# Shaping a nanobody against an archaeal methyltransferase

How can a binder cover a greasy patch while also satisfying the charged groups beside it? That is the problem posed by this site on the methylated-DNA–[protein]-cysteine S-methyltransferase from Nitrososphaerota, where a helix bearing acidic and nonpolar side chains lies next to a hydrophobic loop. Every structure and binding outcome here is computed, not measured.

Target sequence: MKYLYLIFYHMKRQLKASDVYDILVRIPEGKVTTYGDIAKALGHPRASRAVGRILNSNPNPIIVPCHRVVMSNGSIGGYAFGKARKKGLLKKEGLRFMGDNMLHDFAGCRANLVKLS

Starting nanobody: QVQLQESGGGLVQPGGSLRLSCAASGFTFSSYNMYWVRQAPEKGLEWVSTIKYDGSSTYYKESVKGRFTVSRDNAKNTLYLQMNSLKPEDAAQYYCATFVKNPSGTWSAYRGQGTQVTVSS

Folding the sequences together gives this model.
């Protein structure tokens, strides 16, 4: 049952940049998400790299808070304006770090994308 | 040339209501999702609401659910935000925003100049 639903879901919907932007604008201050979490929420659970490509072409990082998208291991990853700027933005939003750009309590600051409906 | 122009802001007392409008031109309005964002003094942009291109779904920041209603009229190329039960915390410059796909396949973000909402007793 769920297997057939997932196949039809992937076949019916293409991953759209606008859908990625829709999720991201709603990520609240003090929370983060991952490329994989966005992909799963959009019904494309294996498309995290495609999400990354869409975010690399982000037209306005001020409107779309791409600094709130991090790696699945809790590392902050890259940013259009550099890792130091990304870390500074996340610190201002109340996120803590364990050194080497790793988020402290990553599970606790990870947004629940189902609740952002 | 994409243009977004907000209007309808003003001064109201706590508990009051305002209706914001956003006139859109220079793109196919009915093909794009629309957003309301706001900015209070010395704060960053804050997402308020989203409405899908066809009006089929609306989404709200938790603190405004039940008080604010986003709508669109695709025949008039106009986006609206009905704001009821306004609180001092809602005072901000309000902007409508969108992301439009260029002919090249890249995306550009647009927002208007904003309209000021002030809530004071």
């Amino acid at each position: 049952m769920k297997y057939l639903y997932l196949i039809f879901y992937h076949m019916k919907r293409q991953l759209k940049a606008s859908d990625v932007y829709d999720i991201l604008v709603r990520i609240p201050e003090g929370k983060v998400t991952t490329y994989g979490d966005i992909a799963k929420a959009l019904g494309h659970p294996r498309a995290s790299r495609a999400v990354g490509r869409i975010l690399n072409s982000n037209p306005n990082p001020i409107i779309v808070p791409c600094h709130r998208v991090v790696m699945s291991n809790g590392s902050i990853g890259g940013y259009a304006f550099g890792k130091a700027r990304k870390k500074g933005l996340l610190k201002k939003e109340g996120l803590r770090f364990m050194g080497d750009n790793m988020l402290h309590d990553f599970a606790g600051c990870r947004a629940n994308l189902v609740k952002l409906s | 040339q994409v243009q977004l122009q907000e209007s309808g802001g003003g001064l109201v007392q706590p508990g009051g209501s305002l209706r914001l409008s956003c006139a859109a031109s220079g793109f196919t309005f009915s093909s794009y999702n629309m957003y309301w964002v706001r900015q209070a003094p010395e704060k960053g942009l804050e997402w308020v609401s989203t409405i899908k291109y066809d009006g089929s779904s609306t989404y709200y920041k938790e603190s405004v659910k039940g008080r604010f209603t986003v709508s669109r009229d695709n025949a008039k190329n106009t986006l609206y935000l009905q704001m009821n039960s306004l609180k001092p915390e809602d005072a901000a410059q309000y902007y409508c925003a969108t992301f439009v796909k260029n002919p090249s396949g890249t995306w550009s973000a647009y927002r208007g100049q904003g309209t000021q909402v002030t809530v004071s007793s």

Numbering runs sequentially along each chain, without an antibody scheme. In the starting model, binder N33 and Y35 hydrogen-bond to target D22, and binder K52 forms salt bridges with target D19 and D22. From the framework, L45 rests on target I62 and I63, and W47 on target V25 and R26. The binder's CDR3 loop spans the target's helix and loop through F99, W107 and A109.

Each variant is built on and compared with the template, meaning the best design so far.

## 1. T50E

Binder T50, in CDR2, only grazes target D22 and V25. Glutamate here is predicted to be severely damaging, and no reliable binding arrangement emerges. A longer, negatively charged side chain probably crowds the interface and repels D22.

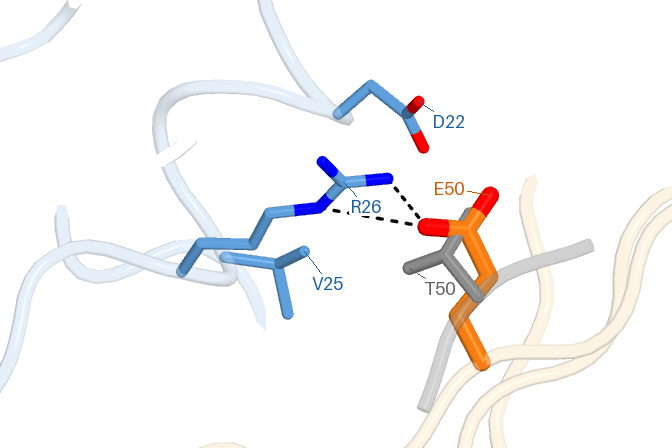
T50E with target D22, V25 and R26, showing the old side chain in gray, the new one in orange and target residues in blue. The close-ups each come from a single predicted structure, whose polar contacts are dashed; some don't hold up in repeat predictions, and the text doesn't count them.

## 2. Y35D+Y59W

In CDR1, binder Y35 hydrogen-bonds to target D22 and lies against D22 and V25. In CDR2, Y59 brushes target R26 and S117. The pair is predicted to be highly damaging, leaving the nanobody's placement uncertain. Putting an acid beside target D22 is a plausible cause, though this variant cannot separate the substitutions.

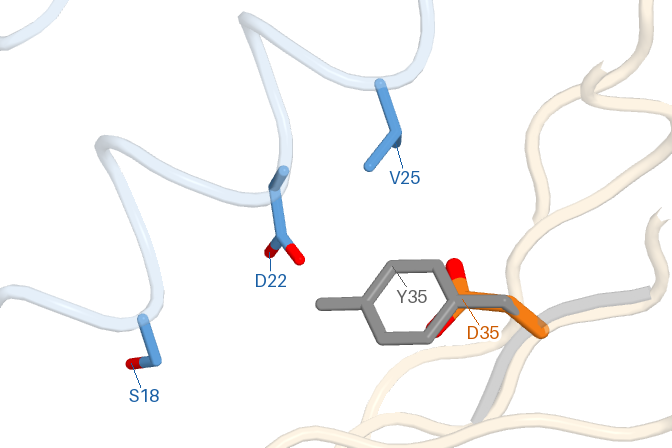
Y35D laid onto the template's pose, with target S18, D22 and V25.

## 3. N33V+Y35A

Both CDR1 residues hydrogen-bond to target D22, and Y35 also covers target V25. Replacing them together is predicted to be very damaging, and the model finds no convincing complex. Neither new side chain can hydrogen-bond, so the aspartate may be left short of partners.

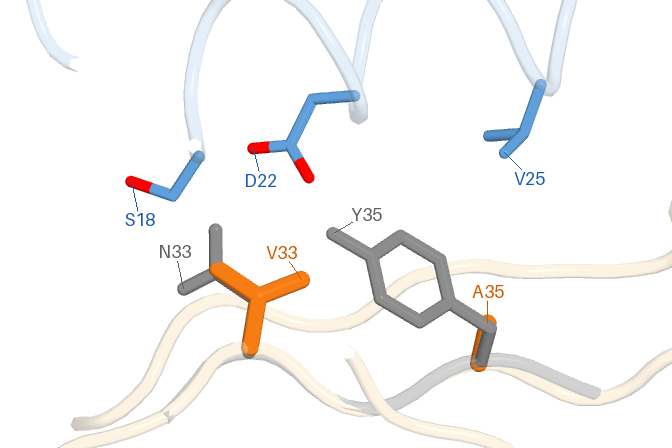
N33V+Y35A laid onto the template's pose, with target S18, D22 and V25.

## 4. F99W

Binder F99, in CDR3, nestles among target Y21, V25, I63 and V64. The prediction for tryptophan is damaging. It touches the same residues, but binder K52 loses its salt bridge to target D19. The larger ring may shift the nanobody enough to disturb contacts elsewhere.

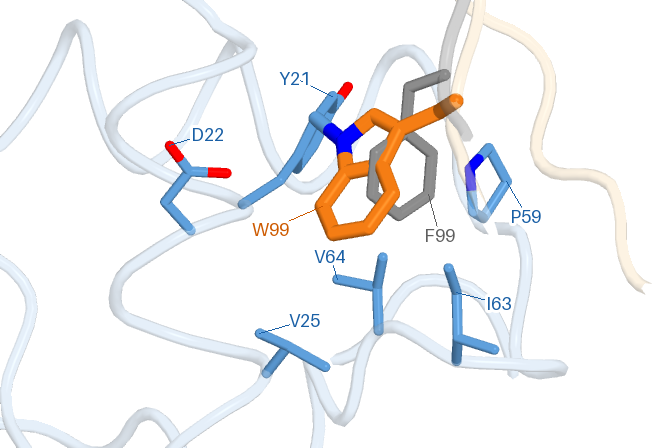
F99W among target Y21, V25, I63 and V64.

## 5. W107I

Further along CDR3, W107 lies against target A17 and Y21. Isoleucine is predicted to be damaging, and the complex is too uncertain for its contacts to be read. A short, branched side chain probably cannot cover the helix as a broad aromatic ring does.

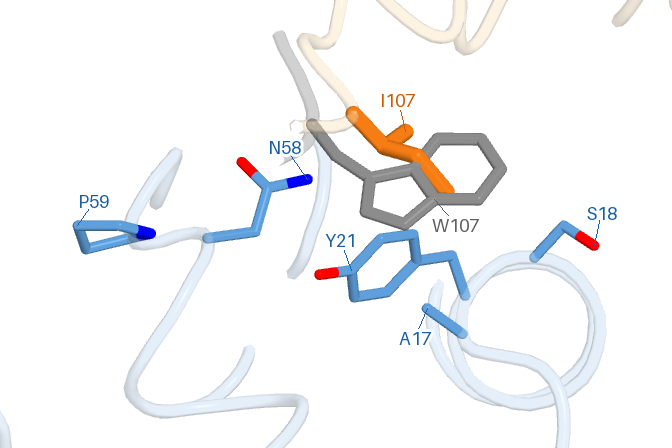
W107I with target A17, S18 and Y21.

## 6. S104G

Binder S104, also in CDR3, makes no lasting contact with the target. Glycine is predicted to be tolerated, with essentially no change, so the template stays. It makes no steady contact either, which may explain the neutral result, although the salt bridge from binder K52 to target D19 drops out.

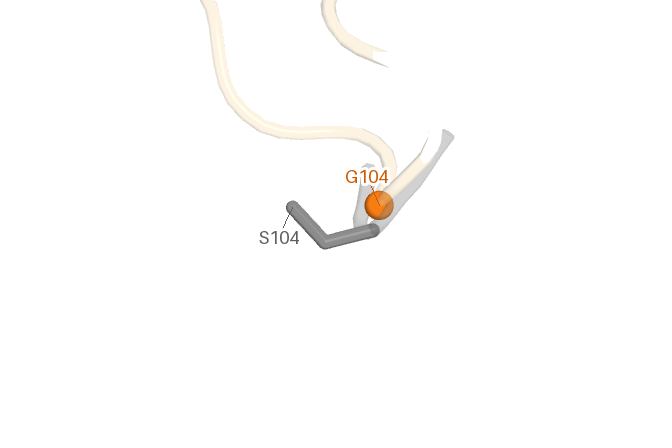
S104G, with no target residue close enough to draw.

## 7. T50S

This substitution removes a methyl group from binder T50, which lightly touches target D22 and V25. It is predicted to be advantageous, and T50S joins the template. Serine has no persistent target contact, so no new interaction explains the gain. A smaller side chain may simply give its neighbours room to settle.

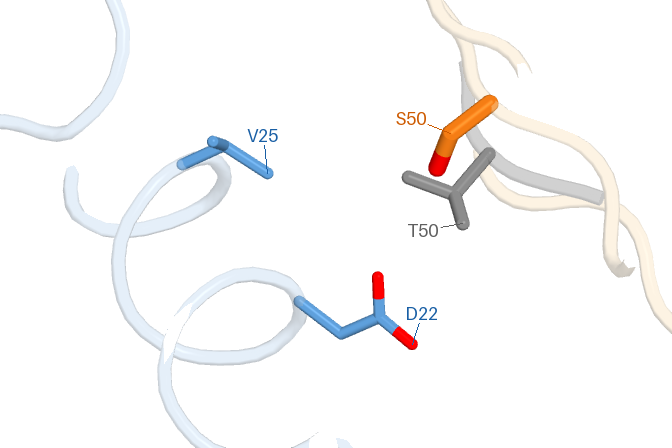
T50S near target D22 and V25.

## 8. N33Y+S108I

Binder N33 hydrogen-bonds to target D22, while S108 in CDR3 skims target P59. Together the substitutions are predicted to be damaging. Y33 leans on target S18 and D22 and hydrogen-bonds to D19, while I108 still only skims target P59. Target D22 gains a hydrogen bond from binder S50 but loses its bonds to binder Y35 and K52. That rearrangement could be the cost, though neither substitution is isolated.

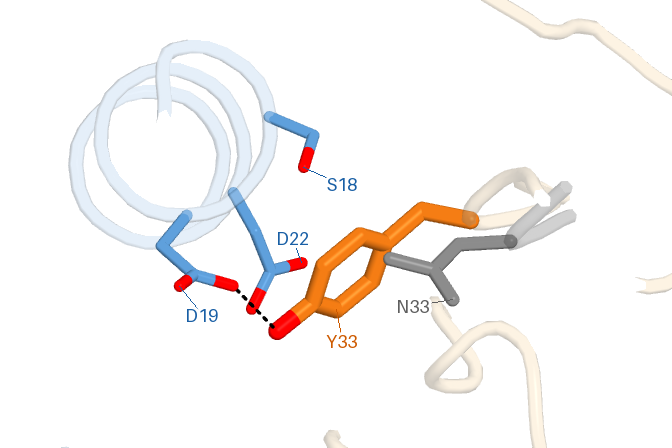
N33Y with target S18, D19 and D22.

## 9. Y53E

Binder Y53 sits in CDR2 without a stable target contact. Glutamate is predicted to be advantageous, so the template now carries T50S+Y53E. E53 does not engage the target either. Elsewhere, binder K65 gains a hydrogen bond to the backbone of target S117, and binder F99 leaves target V25. The benefit seems indirect, and the contacts do not clearly explain it.

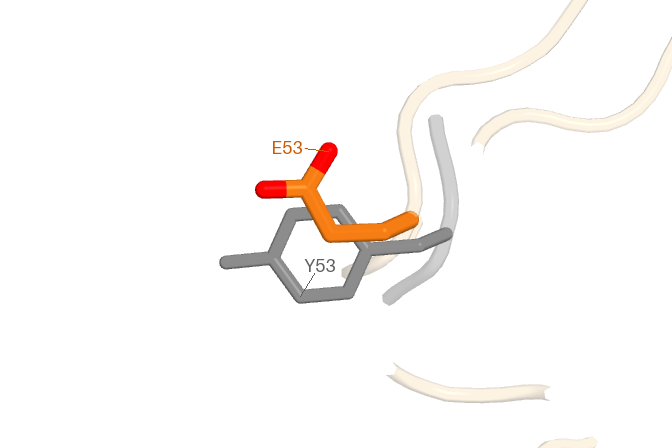
Y53E, with no target residue near enough to show.

## 10. K52R+F99M

Binder K52 pairs with target D19 and D22, and binder F99 now sits against target Y21, P59, I63 and V64. This combination is predicted to be damaging. R52 scarcely reaches target D19, and M99 keeps only target Y21 and V64. The hydrogen bonds from binder N33 and K65 also disappear. Charge pairing and packing both seem to suffer, but the blame cannot be divided.

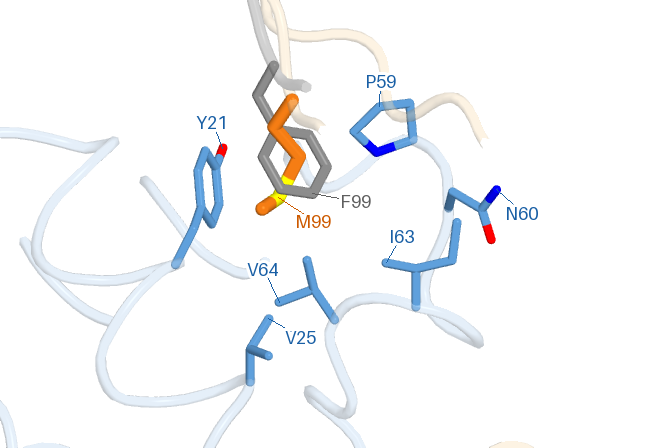
F99M with target Y21, P59, I63 and V64.

## 11. Y59W

In the current template, binder Y59 rests against target R26 and S117. On its own, tryptophan is predicted to be damaging. It keeps only R26, and the links from binder K52 to target D22 and from binder K65 to target S117 break, although binder F99 regains target V25. The bulkier ring may fit poorly beside the target's C-terminus.

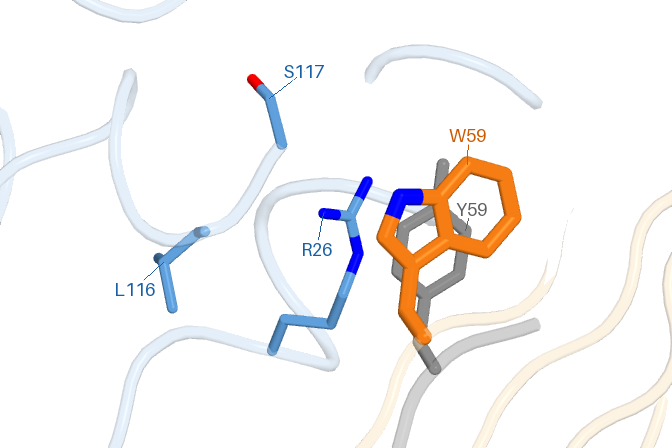
Y59W with target R26, L116 and S117.

## 12. N33P

Here proline replaces the CDR1 asparagine that hydrogen-bonds to target D22. The effect is predicted to be severely damaging. P33 makes no steady contact, and D22 also loses its hydrogen bond to binder Y35 and its salt bridge to binder K52. Added packing by binder Y35 and F99 does not compensate. Proline cannot donate a hydrogen bond and restricts the backbone, so it may distort this whole polar cluster.

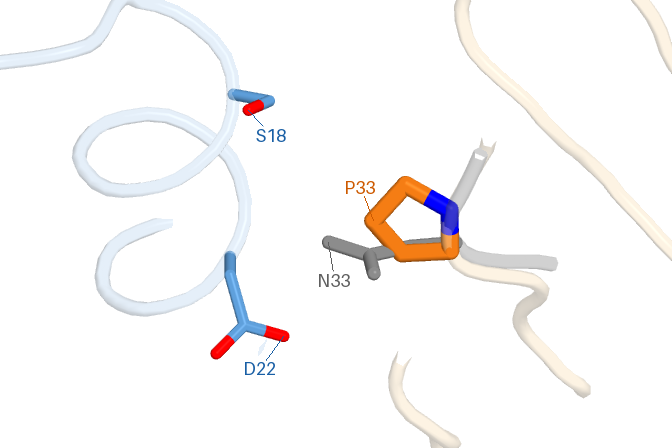
N33P near target S18 and D22.

## 13. Y35F+A109M

Binder Y35 hydrogen-bonds to target D22 and covers V25, while A109 in CDR3 meets target P59 and N60. The prediction for this pair is damaging. F35 now touches target I63, and M109 touches target N60 and I63. Binder N33 switches from target D22 to D19, binder L45 leaves target I62, and binder K65 loses its hydrogen bond. The missing hydroxyl, the added bulk or both could be displacing the nanobody.

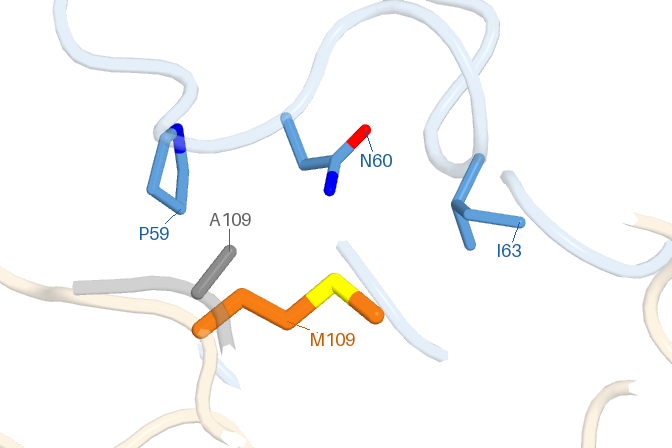
A109M with target P59, N60 and I63.

## 14. Y35E

This time binder Y35, the partner of target D22 and V25, is changed alone. Glutamate is predicted to be highly damaging, and no dependable complex forms in the model. It removes the ring and would put a negative charge near D22, suggesting both lost packing and repulsion.

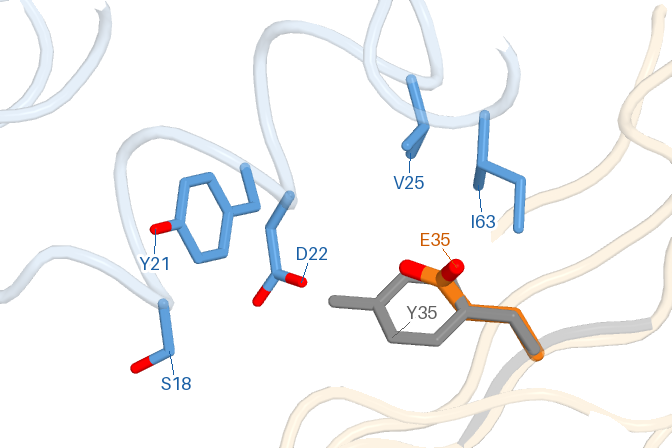
Y35E laid onto the template's pose, with target Y21, D22, V25 and I63.

## 15. Y35L

Leucine next replaces the same tyrosine beside target D22 and V25. It is predicted to be damaging, though less so than glutamate. L35 only brushes target I63, and binder N33 and K65 lose their hydrogen bonds to the target. Hydrophobicity alone appears insufficient without tyrosine's reach and hydroxyl group.

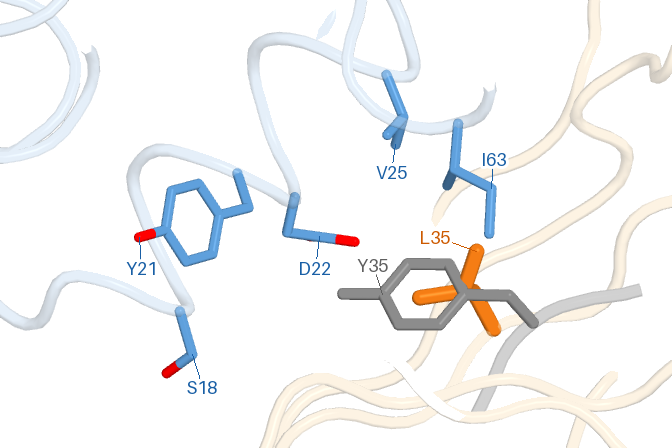
Y35L with target Y21, D22, V25 and I63.

## 16. K52N

Binder K52 extends from CDR2 to form salt bridges with target D19 and D22. Asparagine is predicted to be very damaging. It holds no steady target contact, binder K65 loses target S117, and binder F99 trades target P59 for V25. A short, neutral side chain probably can neither reach the acids nor offset their charge.

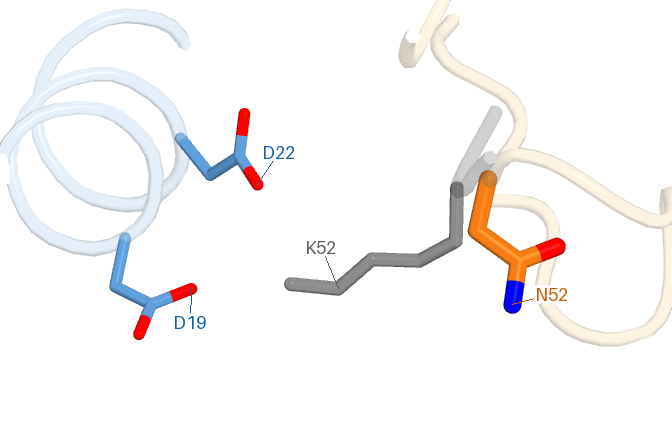
K52N with target D19 and D22.

## 17. K52R+S57M

Binder K52 pairs with target D19 and D22, while S57, also in CDR2, has no consistent target contact. The combination is predicted to be strongly advantageous and becomes the template. R52 keeps the salt bridges, and M57 reaches target K2 and Y5 on the N-terminal helix, although binder N33 and K65 lose their hydrogen bonds. The new packing may help hold arginine against the acids, where it did not settle alongside F99M. Neither substitution is tested alone, so the credit belongs to the pair.

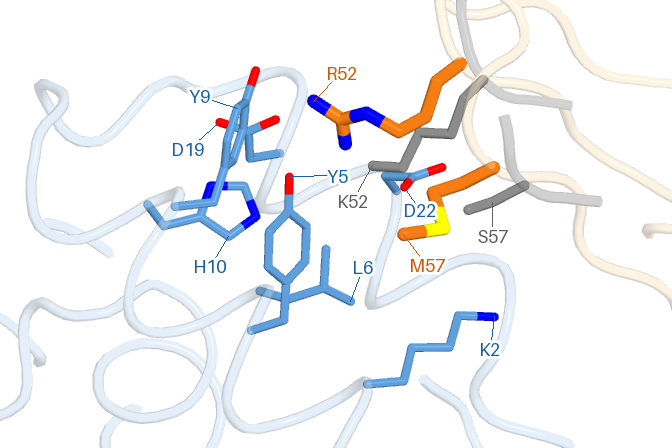
K52R+S57M with target K2, Y5, D19 and D22.

## The resulting design

The best design is T50S+K52R+Y53E+S57M, predicted to be strongly advantageous over the starting nanobody, with a confidently modelled interface.

Final sequence: QVQLQESGGGLVQPGGSLRLSCAASGFTFSSYNMYWVRQAPEKGLEWVSSIREDGSMTYYKESVKGRFTVSRDNAKNTLYLQMNSLKPEDAAQYYCATFVKNPSGTWSAYRGQGTQVTVSS

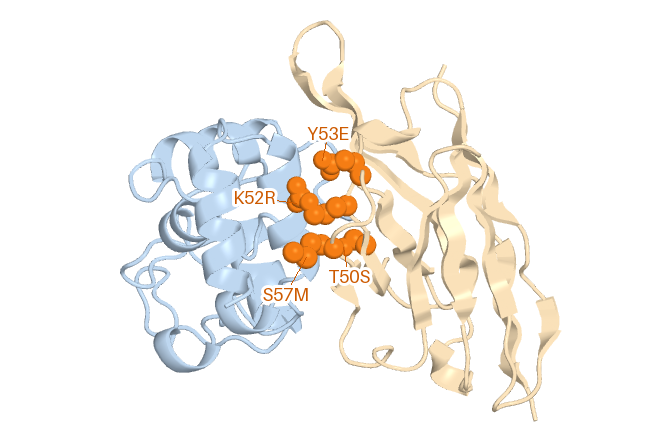
The final complex, with the target in pale blue, the binder in pale orange and side chains that differ from the start as orange spheres.

## What this target wants from a binder

The predictions favor a long, positively charged side chain at binder position 52, facing target D19 and D22. The best version pairs arginine there with methionine at 57, which extends the interface to target K2 and Y5. They also favor keeping binder Y35 against target V25, and N33 nearby, even though neither hydrogen-bonds to D22 in the final model.

Modelled packing relies on binder F99 between target Y21 and the hydrophobic loop, and on the broad ring of binder W107 over target A17, S18 and Y21. Binder L45 and A109 meet the loop, while binder W47 and Y59 both lie against target R26. A small serine at binder position 50 and glutamate at 53 are favored without steady contacts of their own.

On the binder, the predictions argue against acids at 35 or 50, proline at 33, a short neutral residue at 52, and aliphatic replacements for the rings at 35 and 107. Extra size is no safe shortcut either, since tryptophan is disfavored at both 59 and 99.